# Side-chain replacements in a nanobody against a Nocardia carrier domain-containing protein

Target sequence: MTEHYGLTGTGPHTVDIDDSEAVLSVIEDQLGVGRPRPDLRMTDSIRDDIDLDSLSMMEALTRVEDEYRIELIDNPEIGEVVTVADLVALIQRVYRAAHPGSAGAEENS

Starting nanobody sequence: QLQLVESGGGLVQAGGSMRLSCAASRNIDNTLMGWHRQAPGKQRELVAKIRGDTTDYADSVKGRFTISRDNTKNTVYLQMNSLKVEDTAVYYCAFDKGSGFKVYWGQGTQVTVSS

The predicted pose of the binder on its target:
Amino acid sequence: MTEHYGLTGTGPHTVDIDDSEAVLSVIEDQLGVGRPRPDLRMTDSIRDDIDLDSLSMMEALTRVEDEYRIELIDNPEIGEVVTVADLVALIQRVYRAAHPGSAGAEENS
Amino acid sequence: QLQLVESGGGLVQAGGSMRLSCAASRNIDNTLMGWHRQAPGKQRELVAKIRGDTTDYADSVKGRFTISRDNTKNTVYLQMNSLKVEDTAVYYCAFDKGSGFKVYWGQGTQVTVSS
């Protein structure tokens, strides 16, 4: 089924930030813009297992920022990321901080 | 602590030229450096990168923009010719501290191309 890939401006997605494989899939999608989509494992090294330099990686990372409405490229923790799992965990932490209670957004009410 | 100071932005008419500079507070030999840009309402995109004598460009700027470096001044330049309205953006200098996500950014400089 070839539906909906590359959709832009579609209505709100249910963000399941706790689903690490869903976050991985978003990373793969954004790394695959303008190039073959990678098939990543959580254990892959950002430095050694992804054939992109740091500046190209930062461009891909800005697409992840847009997807989740978060800030990553200016976050000092980004430099501590070694593996894909580290990146997933950082995205999850940053998302929860930027959207306090989004998974539990009802806390304000 | 690494500092990147961009300069050279401003207002220019379409078809014009402009040169951006990015001075680093550290040695830039064998360092990957480059420029990204972010237009209003758009993602930040890679424009050009340089390491040593090796350069690479986004398709949208090939043949119009030239990246170069002066290692004695620790400075990278972006010469922008034949500017178009769609080149309007904040241009960010980027300095690679290592592979992966170890990148420092400048504060950005506005380039506005008027028709």
């Amino acid at each position: 089924m070839t539906e909906h890939y590359g959709l832009t401006g579609t209505g709100p997605h249910t963000v399941d930030i706790d689903d690490s494989e869903a976050v991985l899939s978003v990373i793969e999608d954004q790394l695959g813009v303008g190039r073959p989509r990678p098939d990543l494992r959580m254990t892959d090294s950002i430095r050694d297992d992804i054939d992109l330099d740091s500046l190209s990686m930062m461009e891909a990372l800005t697409r992840v920022e847009d997807e989740y409405r978060i800030e990553l490229i200016d976050n000092p923790e980004i430099g501590e990321v070694v593996t894909v799992a580290d990146l997933v965990a950082l995205i999850q932490r940053v998302y929860r901080a930027a959207h306090p209670g989004s998974a539990g957004a009802e806390e304000n009410s | 602590q690494l500092q990147l100071v961009e300069s050279g932005g401003g207002l220019v008419q379409a078809g014009g030229s402009m040169r951006l500079s990015c001075a680093a507070s550290r040695n830039i030999d064998n360092t990957l450096m480059g420029w990204h840009r972010q237009a209003p309402g758009k993602q930040r995109e890679l424009v050009a990168k340089i390491r040593g004598d090796t350069t690479d460009y986004a398709d949208s700027v090939k043949g119009r923009f030239t990246i170069s470096r002066d290692n004695t001044k620790n400075t990278v330049y972006l010469q922008m010719n034949s500017l178009k309205v769609e080149d309007t953006a904040v241009y960010y200098c980027a300095f690679d501290k290592g592979s992966g996500f170890k990148v420092y950014w400048g504060q950005g400089t506005q380039v506005t191309v008027s028709s």

The site on this Nocardia carrier domain-containing protein centres on a helix spanning Ser54 to Asp66. Target Leu55 lies against binder Leu32, His36, Leu46, Ala94 and Val103, while binder Phe101, in CDR3, occupies a hydrophobic patch that includes target Ile46, Met57 and Ile78. Nearby target loops carry the charged Arg47, Asp53 and Asp74.

All structures and outcomes reflect a computational model's picture of the interface, and none is measured. Numbering is sequential along each chain, without an antibody scheme. Every replacement is in the binder, and each mutant is compared with the parent sequence, the best design so far.

## 1. p.Leu32Val + p.Lys49Asn

With p.Leu32Val + p.Lys49Asn, the binder is predicted to bind much less tightly. In the parent sequence, Leu32 rests against target Asp53 and Leu55, while Lys49 forms a salt bridge with Asp53 and a hydrogen bond to Ser56. The mutant cannot be placed reliably; shorter reach, lost charge or both may be responsible.

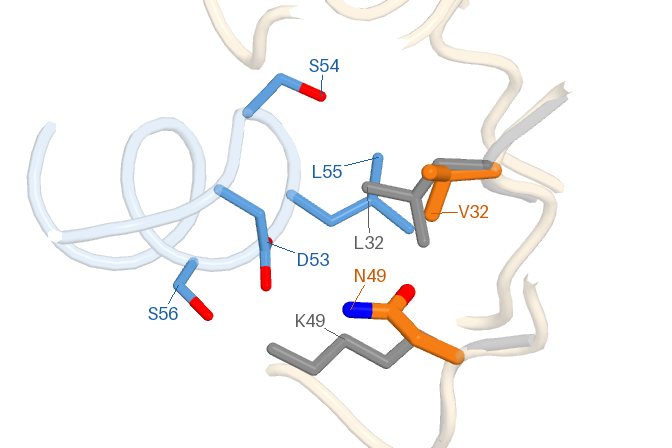
The p.Leu32Val + p.Lys49Asn mutant is overlaid on the parent pose near target Asp53, Leu55 and Ser56, with old side chains gray, new ones orange and target residues blue. Dashes in these pictures mark polar contacts in a single prediction; a bond that most other predictions lack is treated as absent in the text.

## 2. p.Phe101Leu

Following p.Phe101Leu, the binder is expected to bind more tightly, and this mutant becomes the parent sequence. Leucine keeps contact with target Ile46, Met57, Ile78 and Val81 but here loses Met58, Leu61 and Leu87. Binder Gln43 gains a hydrogen bond to target Asp66, and binder Arg44 a salt bridge to target Asp74. The smaller side chain may let the framework settle more favorably.

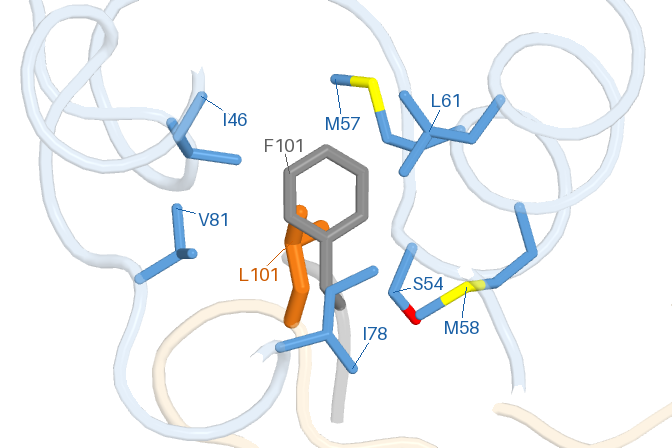
The p.Phe101Leu replacement is shown among target Ile46, Met57, Ile78 and Val81.

## 3. p.Ala94Ile + p.Asp96Gln

Once p.Ala94Ile + p.Asp96Gln is made, the modelled grip is far looser, with no dependable binding orientation. Ala94 sits against target Leu55, where isoleucine may be too bulky. Asp96 pairs with target Arg47 and hydrogen-bonds to Ser54, and neutral glutamine cannot keep the salt bridge.

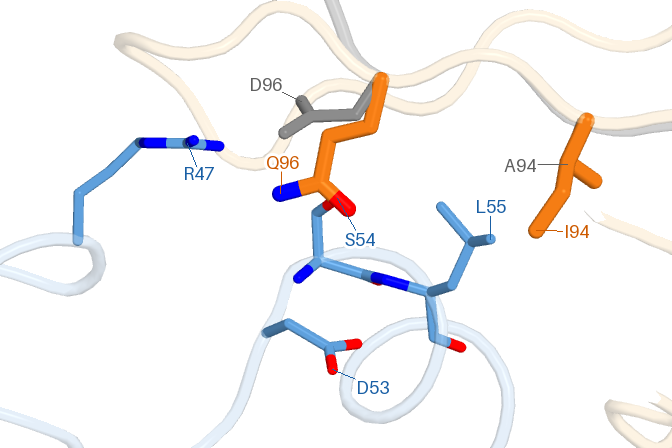
The p.Ala94Ile + p.Asp96Gln mutant is overlaid on the parent pose near target Arg47, Ser54 and Leu55.

## 4. p.Gly34Asn + p.Ser99Gly + p.Gly100Asn

With p.Gly34Asn + p.Ser99Gly + p.Gly100Asn, predicted binding is much weaker, and no convincing complex emerges. In the parent sequence, Gly34 grazes target Leu55, Ser99 grazes Arg47 and Gly79, and the Gly100 backbone hydrogen-bonds to Arg47. Replacing either glycine could crowd the interface or restrict the backbone.

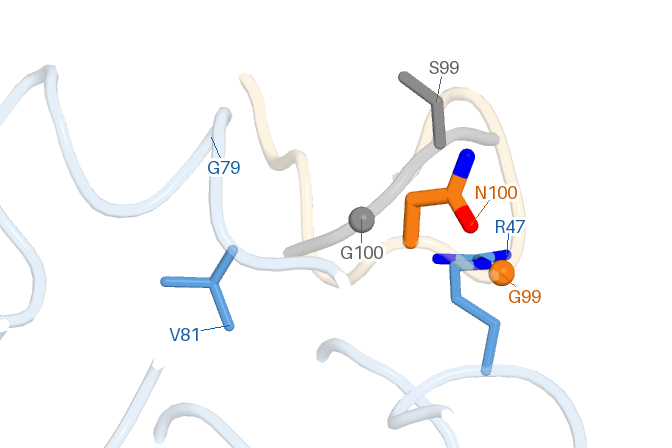
The p.Ser99Gly + p.Gly100Asn replacements are overlaid on the parent pose near target Arg47, Gly79 and Val81.

## 5. p.Met33Asp + p.Gly34Tyr + p.Ala94Phe + p.Leu101Tyr

Following p.Met33Asp + p.Gly34Tyr + p.Ala94Phe + p.Leu101Tyr, the binder is expected to bind far less tightly. Binder positions 33, 34 and 94 border target Leu55, so a charge and two rings arrive beside a hydrophobic side chain. Tyr101 also brings a hydroxyl toward the nonpolar patch. Any of these could explain why the mutant finds no settled position.

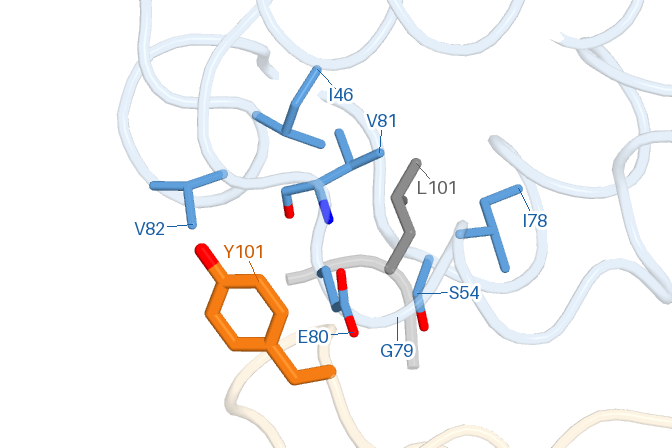
The p.Leu101Tyr replacement is overlaid on the parent pose near target Ile46, Ile78 and Val81.

## 6. p.Leu32Phe

Once p.Leu32Phe is made, the binder is predicted to grip much more loosely. This CDR1 replacement alone leaves the complex undefined. Leucine fits against target Asp53 and Leu55, and a larger, rigid ring probably cannot use the same space.

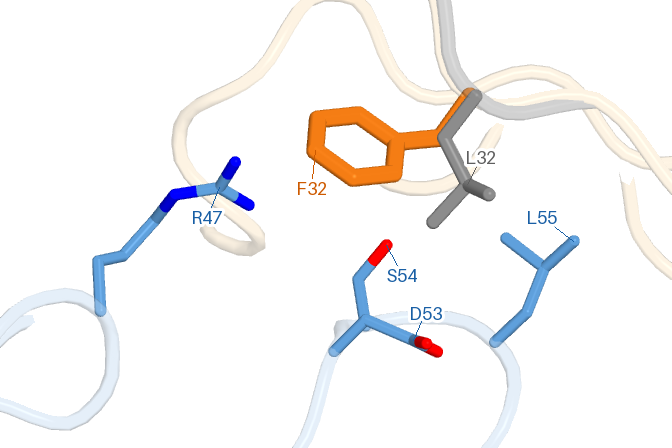
The p.Leu32Phe replacement is overlaid on the parent pose near target Asp53 and Leu55.

## 7. p.Leu32Val + p.Val103Leu

With p.Leu32Val + p.Val103Leu, computed binding is far weaker, and the binder's placement is uncertain. Both original residues touch target Leu55, and Val103 also meets Ser54 and Met58. The exchange preserves hydrophobicity, which suggests that shape matters at one or both positions.

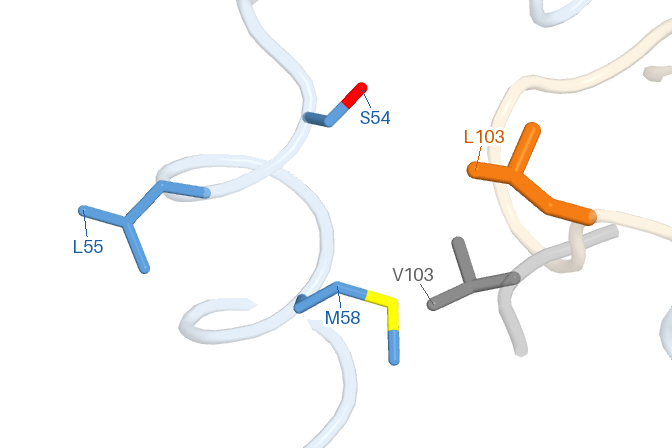
The p.Val103Leu replacement is shown beside target Ser54, Leu55 and Met58.

## 8. p.Arg51Glu + p.Gly98Asp

Following p.Arg51Glu + p.Gly98Asp, the binder is expected to bind more tightly, and both replacements are carried forward. Arg51, in CDR2, lies near the similarly charged target Arg47, whereas Glu51 makes no lasting contact. Asp98, like the glycine before it, only brushes Arg47. A more negative surface may suit that arginine, although it loses its salt bridge to binder Asp96 and its hydrogen bond to binder Gly100.

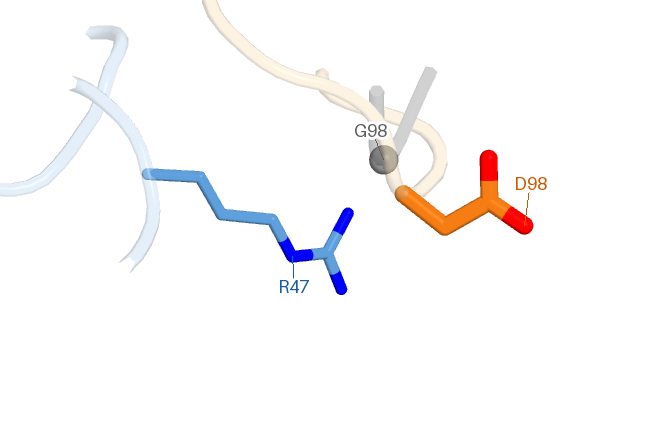
The p.Gly98Asp replacement is shown beside target Arg47.

## 9. p.Thr31Met + p.Glu51Arg + p.Leu101Phe

Once p.Thr31Met + p.Glu51Arg + p.Leu101Phe is made, the modelled grip tightens, giving a new parent sequence. Positions 31 and 51 make no persistent target contact before or after. Phe101 reaches target Leu87 but gives up Val81; binder Trp105 gains contact with target Ile73, while binder Val103 leaves Leu55. These exchanges do not clearly explain the gain.

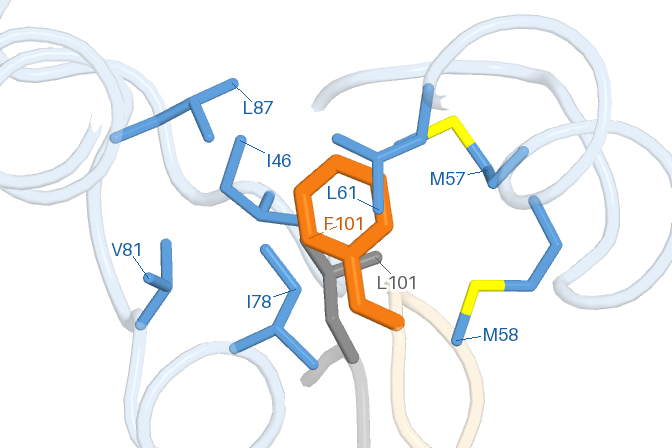
The p.Leu101Phe replacement is shown among target Ile46, Met57, Val81 and Leu87.

## 10. p.Met31Thr + p.Lys97Ala + p.Ser99Gly + p.Phe101Leu

With p.Met31Thr + p.Lys97Ala + p.Ser99Gly + p.Phe101Leu, the binder is predicted to bind more tightly, and the mutant becomes the parent sequence. Positions 31 and 97 hold no stable contact, and Gly99 only skims target Arg47. Leu101 trades target Leu87 for Val81. Binder Val103 regains target Leu55 but loses Ser54, binder Trp105 gains a hydrogen bond to the Ile73 backbone, and binder Asp98 loses a salt bridge to Arg47. CDR3 may sit better overall, but no single replacement can be credited.

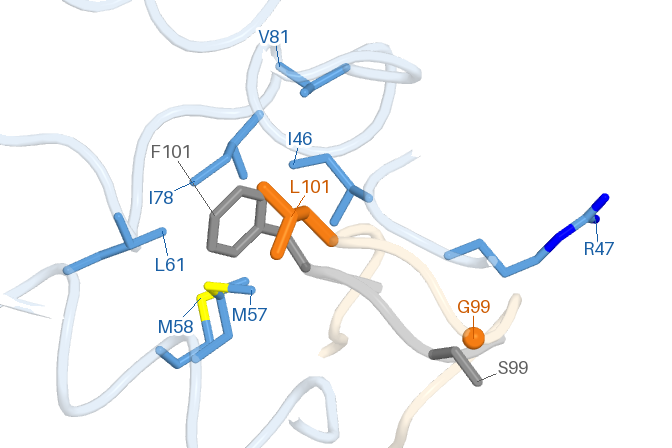
The p.Ser99Gly + p.Phe101Leu replacements are shown with target Ile46, Arg47, Met57 and Val81.

## 11. p.Leu101Phe

Following p.Leu101Phe, the binder is expected to bind much less tightly. Both side chains touch the same target residues; elsewhere, binder Val103 gains target Ser54 and binder Leu46 loses Ser56. The contacts do not explain so large a fall. The result agrees with mutant 2, however, suggesting that the gain in mutant 9 depends on its other replacements or its sequence background.

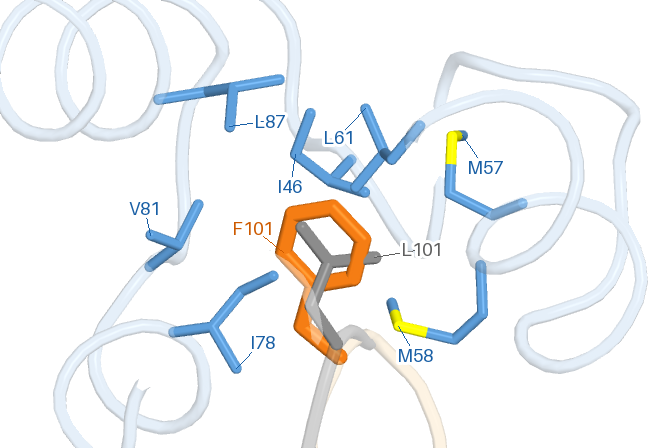
The p.Leu101Phe replacement is shown among target Ile46, Met58, Leu61 and Ile78.

## 12. p.Lys49Ser + p.Leu101Val

Once p.Lys49Ser + p.Leu101Val is made, the predicted grip is far looser, with no trustworthy pose. Serine cannot reproduce the lysine's salt bridge to target Asp53, and valine probably reaches less deeply toward target Met57 and Leu61. Either loss could contribute.

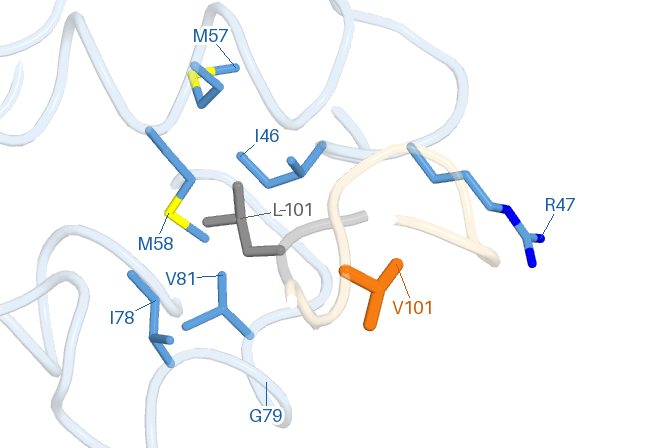
The p.Leu101Val replacement is overlaid on the parent pose near target Ile46, Met57 and Ile78.

## 13. p.Asp96Asn + p.Asp98Asn + p.Gly100Pro

With p.Asp96Asn + p.Asp98Asn + p.Gly100Pro, computed binding is much weaker. Yet Asn96 keeps the hydrogen bond to target Ser54, and Pro100 lies more fully against target Ile46 and Arg47 than glycine does. The cause may lie beyond these contacts, in the loss of negative charge near Arg47 or in proline's constraint on the loop.

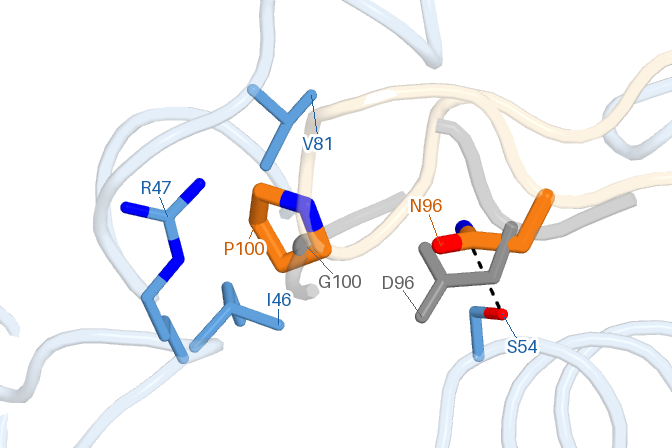
The p.Asp96Asn + p.Gly100Pro replacements are shown with target Ile46, Arg47 and Ser54.

## 14. p.Asp98Gly + p.Gly99Ser + p.Lys102Leu

Following p.Asp98Gly + p.Gly99Ser + p.Lys102Leu, the binder is expected to bind far less tightly. Positions 98 and 99 still graze target Arg47, and Leu102 meets target Gly79 as lysine does. Binder Asp96 gains a salt bridge to Arg47, while binder Trp105 loses its hydrogen bond to Ile73. These modest shifts leave the size of the decline unexplained.

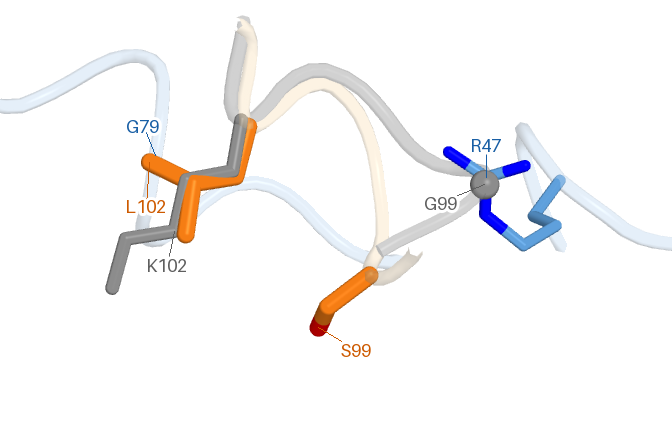
The p.Gly99Ser + p.Lys102Leu replacements are shown with target Arg47 and Gly79.

## 15. p.Leu32Val + p.Gly99Glu + p.Gly100Glu + p.Leu101Val

Once p.Leu32Val + p.Gly99Glu + p.Gly100Glu + p.Leu101Val is made, the modelled grip is much looser, and the binder has no clear placement. The valines shorten the side chains facing target Leu55 and the hydrophobic patch. The glutamates could complement target Arg47, but may cost the loop its flexibility.

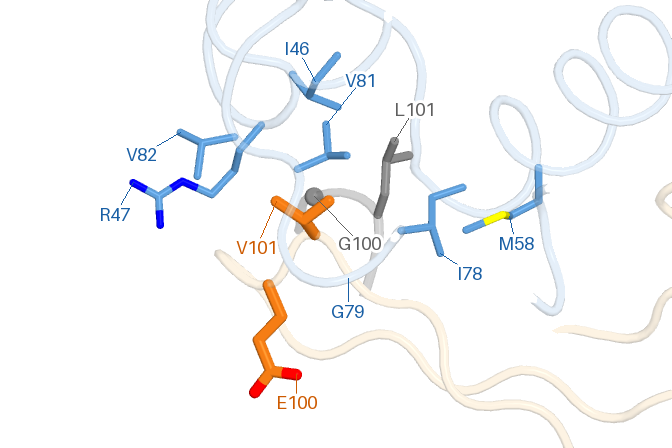
The p.Gly100Glu + p.Leu101Val replacements are overlaid on the parent pose near target Ile46, Arg47 and Val81.

## 16. p.Gly99Trp

With p.Gly99Trp, the binder is predicted to bind far less tightly, and no reliable complex forms. Gly99 has only a glancing contact with target Arg47, so the large indole probably crowds the site or distorts CDR3.

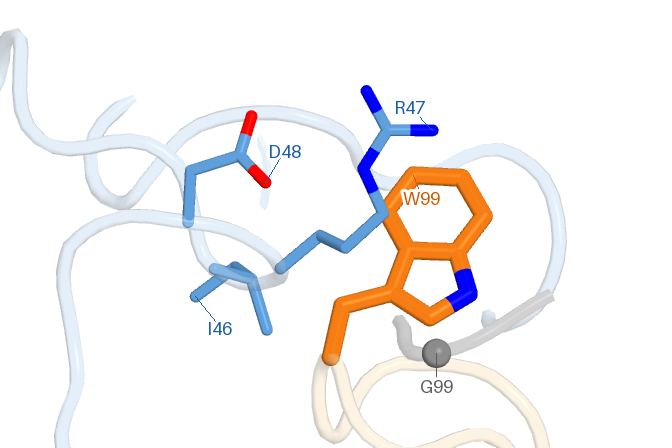
The p.Gly99Trp replacement is overlaid on the parent pose near target Ile46, Arg47 and Asp48.

## The preferred design and its interface

Mutant 10 is the best overall, with predicted binding far stronger than that of the starting nanobody. It differs from the start by p.Lys97Ala + p.Gly98Asp + p.Ser99Gly + p.Phe101Leu.

Final sequence: QLQLVESGGGLVQAGGSMRLSCAASRNIDNTLMGWHRQAPGKQRELVAKIRGDTTDYADSVKGRFTISRDNTKNTVYLQMNSLKVEDTAVYYCAFDADGGLKVYWGQGTQVTVSS

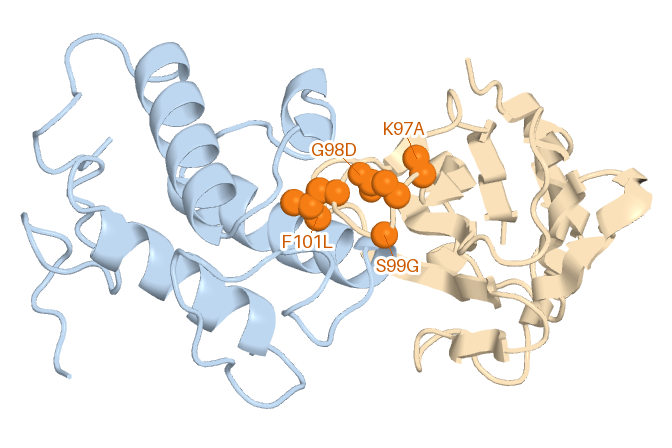
The final complex is shown with the target pale blue, the binder pale orange and side chains that differ from the start as orange spheres.

The predictions favor a close fit around target Leu55, supplied by binder Leu32, His36, Leu46, Val103 and the small Ala94. They also favor a medium-sized aliphatic side chain at binder position 101, where leucine outperforms phenylalanine whenever the exchange is made alone.

Around this core, the favored design keeps a positive Lys49 facing target Asp53, and Asp96 hydrogen-bonded to target Ser54. Framework residues Gln43, Arg44 and Trp105 engage target Asp66, Asp74 and Ile73 respectively, although no mutant varies them. Near target Arg47, the preferred CDR3 is acidic and glycine-rich.

The clearest things to avoid are phenylalanine at binder position 32 and tryptophan at 99. Shortening Leu32, Lys49 or Leu101, enlarging Gly34, Ala94 or Gly100, and removing the CDR3 aspartates also accompany weaker predicted binding, but that evidence comes only from combined replacements.